Student: The target is a bacteriocin immunity protein from Lacticaseibacillus, and the site is a mix of helices and loops. The binder is an antibody Fv.

The target sequence is: MPKDTDYYQHISQLVSTALNDPDIAADQHLVALLRKVDAAAADNQKFYDDRRKFQPTVSLYALEHHNKVPAELLDLLKYVDTPNSWSGF

The starting design is: VH: EVQLVESGGGLVKPGGSLRLSCAASGFTFDEHMMHWVRQAPGKGLEWVSSIIADGSRTYYADSVKGRFTISRDNSGNSLFLQMNSLRVEDTAVYYCARLVLFVIGRGVSNALLNWGQGTLVTVSS VL: QSVLTQTPSASGTPGQRVTISCSGSRSNIGRDDVYWFQQFPGAAPQLLIYRNNIRRSGVPARFSGSKSDTSASLAISGLRSEDEAHYYCAARGGPHIPPVFGGGTKVTVL

Predicted starting complex, target first:
Amino acid sequence: MPKDTDYYQHISQLVSTALNDPDIAADQHLVALLRKVDAAAADNQKFYDDRRKFQPTVSLYALEHHNKVPAELLDLLKYVDTPNSWSGF
Amino acid sequence: EVQLVESGGGLVKPGGSLRLSCAASGFTFDEHMMHWVRQAPGKGLEWVSSIIADGSRTYYADSVKGRFTISRDNSGNSLFLQMNSLRVEDTAVYYCARLVLFVIGRGVSNALLNWGQGTLVTVSS
Amino acid sequence: QSVLTQTPSASGTPGQRVTISCSGSRSNIGRDDVYWFQQFPGAAPQLLIYRNNIRRSGVPARFSGSKSDTSASLAISGLRSEDEAHYYCAARGGPHIPPVFGGGTKVTVL
């Protein structure tokens, strides 16, 4: 199988696993972003988060859930491109 | 270098109004929840208000609800606090603070990493 | 009246260990992260510890945080004169509301 196909299948699997989490599924802003990531992966492309919505949506989710974030969602942070460099601490 | 610079403090009579500003630089402003935290002279820290990254949700301490309005201009990298119907007990240094999500292995933590130097608001007859 | 309770002061001589306590409840410390802030006179607070026991980058190893059920502690081993400051604990008090702060502890180096 082509390596690009495996890469994007992995991203789609992370999205699918995250969307099975009931707390994630209840967050309509997060679900909308996850579906965009999955749609880009279906086209063999990284999601380009041009409006810089992904990180703050995950941050707010973490805040609302006592900093408990499923590992699949955290892993997805590294597969999203933004206009600026990702900067954590 | 991350910088947060507050301005707009001063002396005002009870019932008056002030607008505080916080100019942000050195980070992607529109990716972070922002907070106002105040400290009365000789007293501890008290959370005042918060606004999420896109500005669509705001939160207020009960002591300021209905009187204070937090807002942000993401294109201008600025945070604001409109303070109306000011009271003597609103006298404090007002800090703006940046919430940062730390990713640590398989865990996360949201913490107030960056603080400005504060602007003094004095409410006195 | 602080939701989190700290003793108002603590003191030690250089080289001693000083411990600062922070008491909360199951609704804050018992289910959410504890943070510690250091504040020097005339300056803004600075993040010292996050996620209960993780030092901010650049914070000396003599600072350590711990948490047990509904209480937290900050310890300063090898106390130095530059550690003289106010120390505040913080935690969240609800599902998505911002931090609640302790009343602060003034550490004096004798």

Tutor: Every structure and binding effect we discuss is a prediction, and nothing is measured. Antibody residues carry H: or L: for the heavy or light chain, and target residues have no prefix. Numbering is sequential along each chain. Each variant is built on the template, the best design so far, and compared with it.

At the start, CDR-H1 meets Arg52, CDR-H2 reaches Pro56, Leu60 and Glu64, CDR-H3 lies across Ser59, Leu63 and Asn67, and CDR-L1 hydrogen-bonds to His66 and Asn67.

Student: What does L:p.Pro99Phe do in CDR-L3?

Tutor: Its predicted effect is positive, and it becomes the template. Neither side chain keeps a contact with the target, and H:Leu99 even loses its packing against Leu63, so the contacts do not explain the gain.

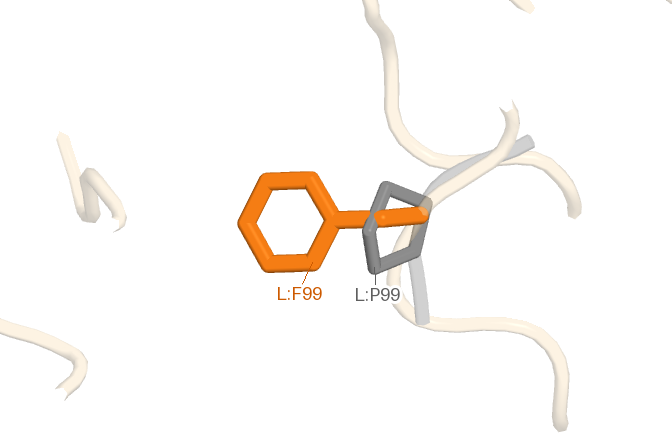
L:p.Pro99Phe is shown with the old side chain gray and the new one orange; target residues, blue in close-ups, are too distant to appear here. Dashes in these pictures mark polar contacts in a single prediction; the text follows the consensus of the predictions, so the two can differ.

Student: How about H:p.Thr28Ser/H:p.Asp54Glu/H:p.Arg106Asn/H:p.Ser109Phe?

Tutor: That variant is far inferior by the score, and it cannot be placed reliably on the target. In the template, H:Thr28 rests against Arg52 and H:Ser109 hydrogen-bonds to Asn67, while H:Asp54 and H:Arg106 only graze the surface. A bulky phenylalanine without a hydroxyl may fit badly beside Asn67, but no single mutation can be blamed.

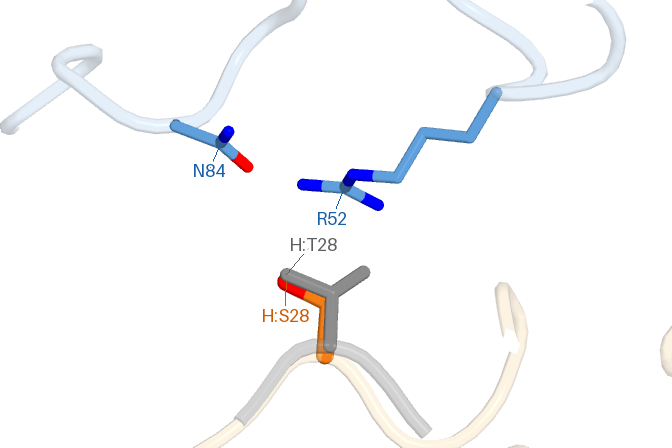
H:p.Thr28Ser is drawn with target Arg52 and Asn84, with the variant overlaid on the template's pose.

Student: And H:p.Val103Asp/L:p.Arg31Ser?

Tutor: It is a much poorer predicted binder, again with an uncertain placement. In the template, L:Arg31 lies against His66 and H:Val103 brushes Leu77. Serine may be too short to cover the histidine, and aspartate would bring a charge toward a nonpolar side chain. Either could be responsible.

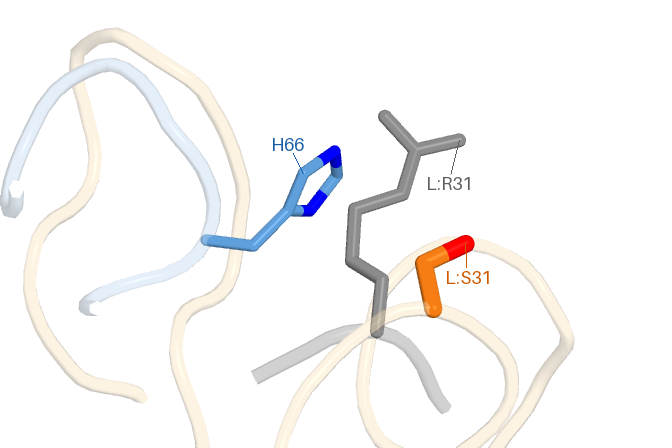
L:p.Arg31Ser appears beside target His66.

Student: What happens with H:p.Leu101Trp in CDR-H3?

Tutor: The predicted effect is negative, so leucine stays. Leucine sits against Ser59, whereas tryptophan also reaches Val58, Leu77 and Trp86, and H:Glu31 gains a salt bridge to Arg52. However, Asn67 loses its hydrogen bond with the H:Asn110 backbone and its packing with L:Asp33. The large ring may disturb the fit around Asn67 at a cost that outweighs the added contacts.

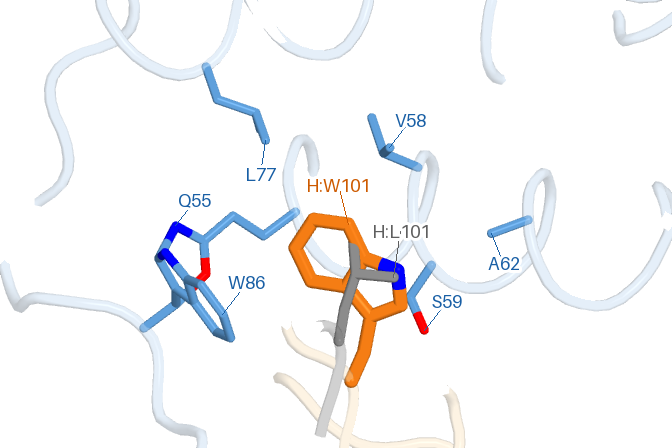
H:p.Leu101Trp is shown among target Val58, Ser59, Leu77 and Trp86.

Student: What about H:p.Arg106Tyr/L:p.Arg31Tyr/L:p.Asp32Leu/L:p.Asp33Asn?

Tutor: By the score it is far inferior, and no dependable pose emerges. H:Arg106 only skims Ala71 and Leu74, but the CDR-L1 residues are well engaged: L:Arg31 and L:Asp32 lie against His66, and the aspartates hydrogen-bond to His66 and Asn67. A leucine side chain cannot make such a bond, and rewriting this polar patch all at once plausibly undoes it.

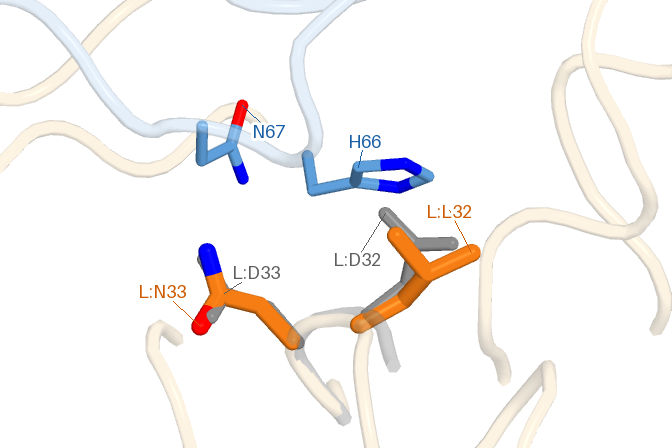
L:p.Asp32Leu/L:p.Asp33Asn is drawn with target His66 and Asn67, superimposed on the template's pose.

Student: How does H:p.Asp30Glu/L:p.Arg31Ile fare?

Tutor: It is a better predicted binder, and both mutations join the template. H:Asp30 hardly reaches Arg52 in the previous template. Glutamate, one methylene longer, packs against it and forms a salt bridge, and H:Glu31 gains one to Arg52 too. L:Ile31 still covers His66, so that contact does not need a positive charge. The extra reach is a plausible cause, though the two mutations are not separated.

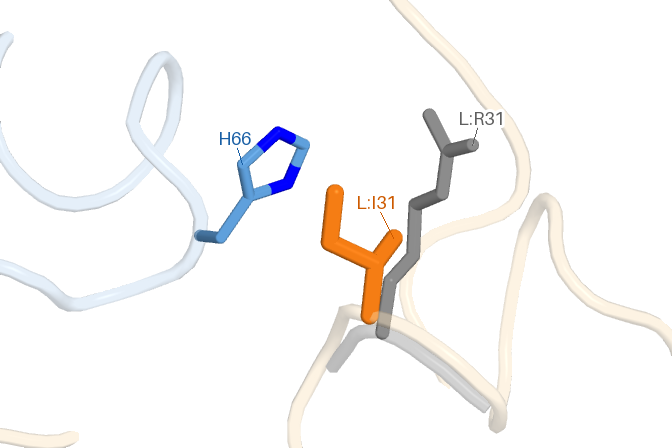
L:p.Arg31Ile is shown next to target His66.

Student: What does H:p.Glu31Ile do in CDR-H1?

Tutor: The predicted effect is about neutral, and the template is kept. Isoleucine gives up the salt bridge to Arg52 and a hydrogen bond to Ser87, but stays against Arg52 and adds packing with Gln55 and Pro56. The new packing seems to offset the lost polar bonds.

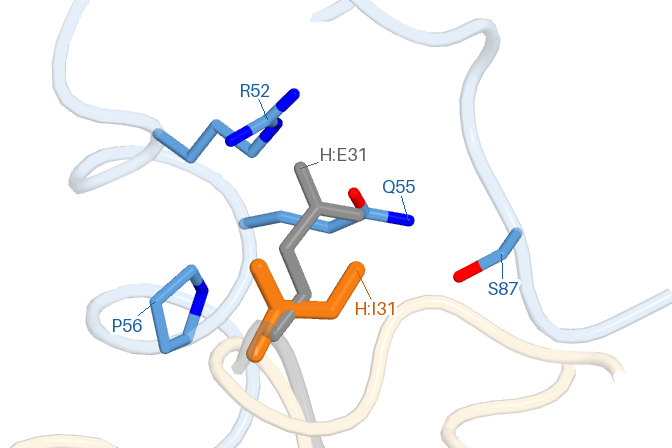
H:p.Glu31Ile appears with target Arg52, Gln55, Pro56 and Ser87.

Student: And H:p.Arg57Tyr/L:p.Asp32Asn?

Tutor: This pair is far inferior by the score. In CDR-H2, H:Arg57 forms a salt bridge with Glu64, whereas tyrosine finds no lasting contact. L:Asn32 keeps the hydrogen bond to His66 but no longer packs against it. Losing the charge pair is a likely cost, and the light-chain mutation may add to it.

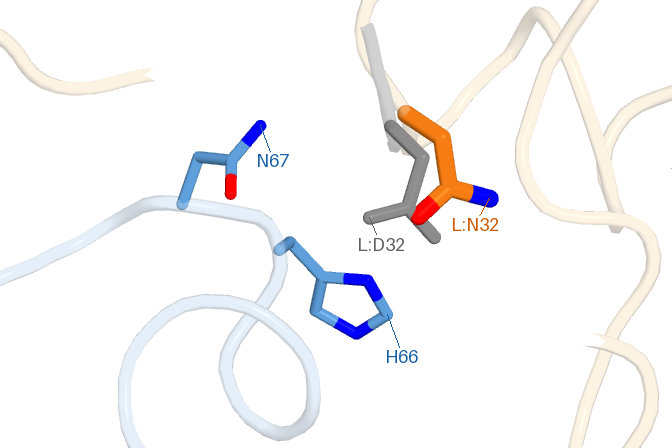
L:p.Asp32Asn is shown with target His66 and Asn67.

Student: What comes of H:p.Glu31Asn/H:p.Arg98Thr/H:p.Leu101Gln/L:p.Asp32Gln?

Tutor: The predicted effect is strongly negative, with the pose too uncertain to read new contacts. The mutations alter H:Glu31 at Arg52, H:Leu101 at Ser59 and L:Asp32 at His66, along with H:Arg98, which lightly touches Ser87 and Gly88. Disturbing several parts of the interface together may be more than it tolerates.

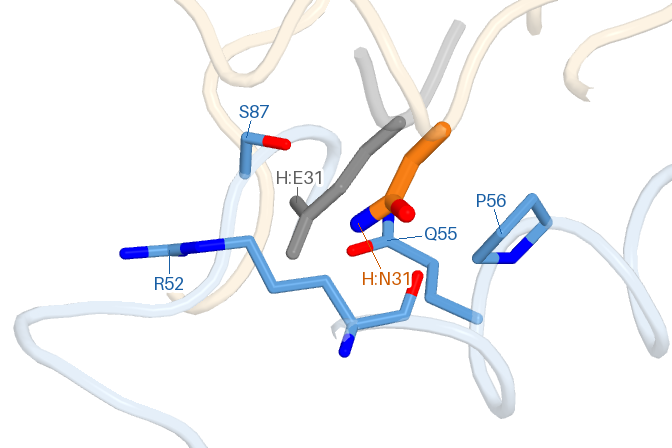
H:p.Glu31Asn is laid onto the template's pose near target Arg52, Gln55, Pro56 and Ser87.

Student: What about H:p.Glu31Tyr/H:p.Ala53Val?

Tutor: It is a much poorer predicted binder. Tyrosine trades glutamate's polar bonds for packing against Arg52, Gln55 and Pro56, and H:Val53 touches Pro56 as alanine does. Isoleucine at H:31 makes the same trade harmlessly, so the contacts alone do not explain the drop. Two enlarged side chains may crowd Pro56.

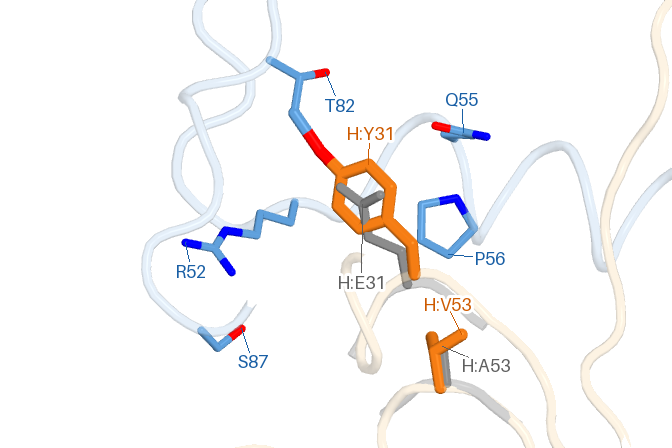
H:p.Glu31Tyr/H:p.Ala53Val is drawn with target Arg52, Gln55, Pro56 and Ser87.

Student: How does H:p.Glu31Ile/H:p.His32Asn/H:p.Leu113Glu/L:p.Arg92Gln compare?

Tutor: It is superior by the score, and all four mutations are carried forward. H:Ile31 loses glutamate's polar bonds and nestles against Arg52, Pro56 and Asn84. H:Asn32 drops the histidine's hydrogen bond to Ser87, and H:113 has no stable target contact before or after. In CDR-L3, L:Gln92 preserves arginine's packing with Leu63 and the hydrogen bond to its backbone. Since H:p.Glu31Ile alone is neutral, the gain presumably involves the other mutations, but the contacts do not show how.

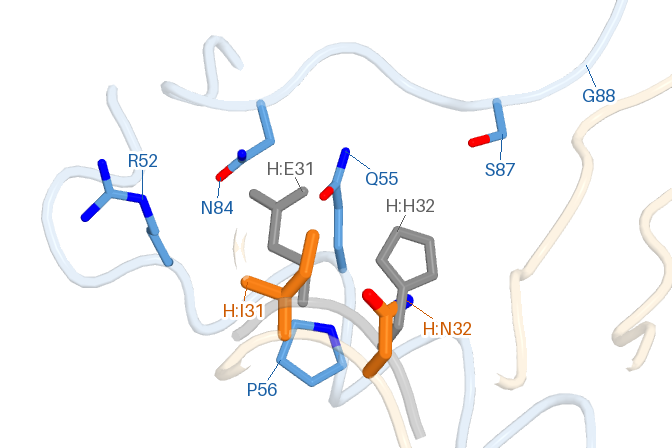
H:p.Glu31Ile/H:p.His32Asn appears with target Arg52, Pro56, Asn84 and Ser87.

Student: And H:p.Tyr59Glu/H:p.Leu101Arg?

Tutor: The predicted effect is large and negative, and the complex has no trustworthy pose. H:Tyr59 only brushes Leu60, while H:Leu101 now lies against Val58 and Ser59. Arginine would put a long, charged side chain against that uncharged stretch of helix, probably a poor match, although the new glutamate may also contribute.

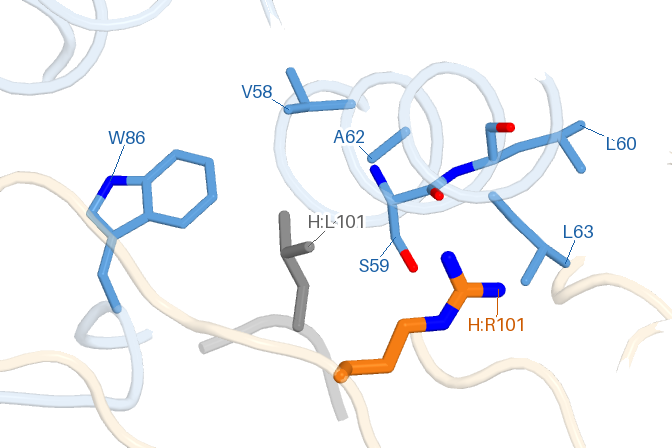
H:p.Leu101Arg is overlaid on the template's pose among target Val58, Ser59, Leu63 and Trp86.

Student: What does H:p.Leu99Pro/H:p.Phe102Ile/H:p.Val103Ile/L:p.Phe99Trp give?

Tutor: A far poorer predicted binder. In the template, H:Phe102 rests on Ser87, and H:Val103 packs with Leu77 and Trp86 while forming backbone-to-backbone hydrogen bonds with Ser87 and Phe89. All of that disappears, leaving H:Ile103 against Leu74, and H:Asn110 loses hydrogen bonds to Ser59 and Asn67. Neither H:Pro99 nor L:Trp99 holds a target contact. Such widespread loss suggests that CDR-H3 changes shape, perhaps because proline restricts its backbone.

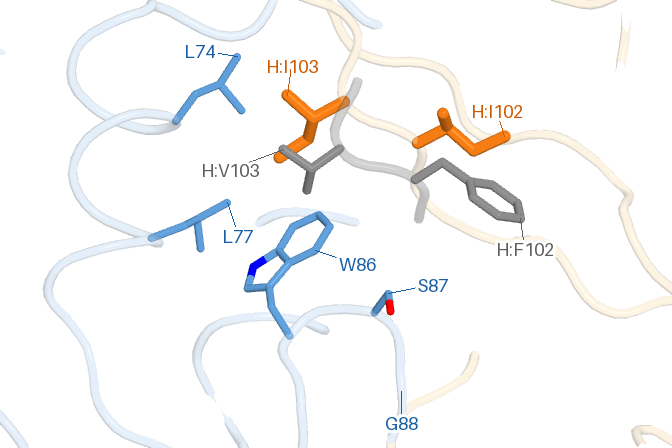
H:p.Phe102Ile/H:p.Val103Ile is shown with target Leu74, Leu77, Trp86 and Ser87.

Student: How about H:p.Gly105Asp/L:p.Asp33Gln?

Tutor: The predicted effect is positive, and this becomes the template. H:Asp105 just grazes Leu74, as glycine does. L:Gln33 stays against Asn67 without aspartate's hydrogen bond, and L:Asp32 now bonds to Asn67 instead. This rearrangement may suit the target loop better, but neither mutation can be credited alone.

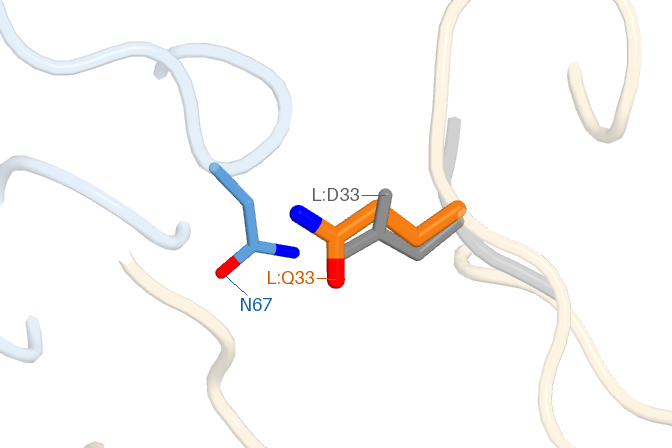
L:p.Asp33Gln is drawn beside target Asn67.

Student: What happens with H:p.Arg57Lys/H:p.Leu101Asn?

Tutor: It is far inferior by the score. Lysine keeps the salt bridge to Glu64, but H:Asn101 loses leucine's contact with Val58 and Ser59. The pose shifts: H:Thr28 and H:Ile31 leave Asn84 and gain contacts with Arg52 and Pro56 respectively, while H:Asn32 bonds to the Phe89 backbone. Lost nonpolar packing at H:101 seems the likelier cause, though it is not isolated.

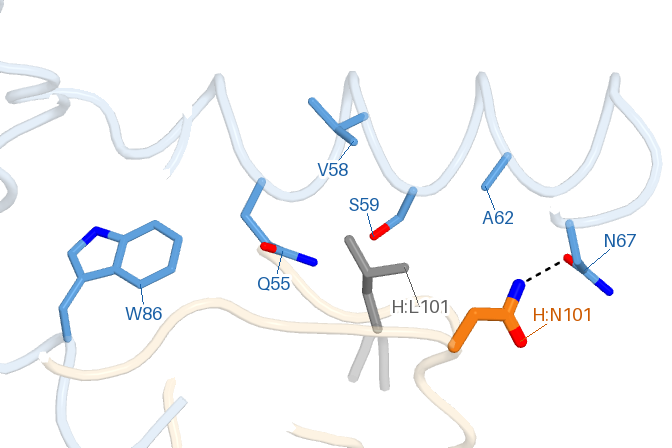
H:p.Leu101Asn appears with target Val58, Ser59, Ala62 and Trp86.

Student: Which design is best overall?

Tutor: The template carrying H:p.Asp30Glu/H:p.Glu31Ile/H:p.His32Asn/H:p.Gly105Asp/H:p.Leu113Glu and L:p.Arg31Ile/L:p.Asp33Gln/L:p.Arg92Gln/L:p.Pro99Phe. It is a far better predicted binder than the starting design, and its interface is modelled with confidence.

Its sequence is: VH: EVQLVESGGGLVKPGGSLRLSCAASGFTFEINMMHWVRQAPGKGLEWVSSIIADGSRTYYADSVKGRFTISRDNSGNSLFLQMNSLRVEDTAVYYCARLVLFVIDRGVSNALENWGQGTLVTVSS VL: QSVLTQTPSASGTPGQRVTISCSGSRSNIGIDQVYWFQQFPGAAPQLLIYRNNIRRSGVPARFSGSKSDTSASLAISGLRSEDEAHYYCAAQGGPHIPFVFGGGTKVTVL

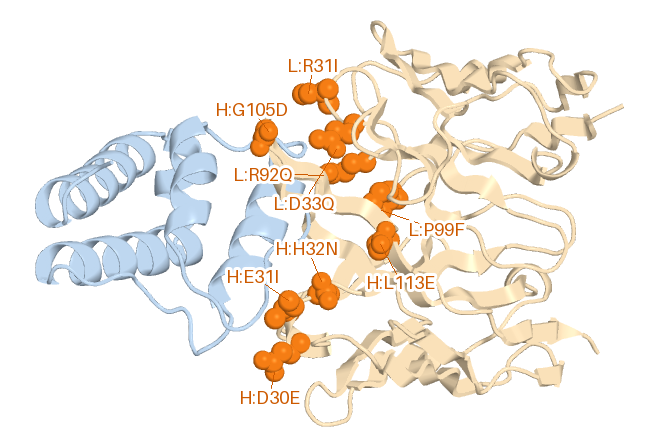
The whole final complex shows the target in pale blue and the binder in pale orange, with side chains that differ from the start as orange spheres.

Student: So what does this target want from a binder?

Tutor: The predictions favor complementary charges for Arg52 and Glu64, supplied by H:Glu30 and H:Arg57. Along that stretch they favor nonpolar side chains of modest size: H:Ile31 at Arg52 and Asn84, H:Ala53 at Pro56, H:Ile52 at Leu60 and H:Met33 at Leu63. Leucine is preferred at H:101, where tryptophan alone is inferior and every combination containing glutamine, arginine or asparagine is far inferior.

They also favor a CDR-H3 that holds H:Phe102 and H:Val103 against the loop from Trp86 to Phe89 and keeps the backbone pairing. His66 and Asn67 are best served by hydrogen-bonding partners, namely L:Asp32, L:Tyr35 and H:Asn110, with packing from L:Ile31, L:Gln33 and H:Val108.

Most of the warnings come from combined mutations and so are tentative. The predictions argue against bulk or polarity at H:101, enlarging both residues beside Pro56, removing the positive charge opposite Glu64, replacing L:Asp32, and changing CDR-H3 in ways that cost its hydrogen bonds to Ser59 and Asn67.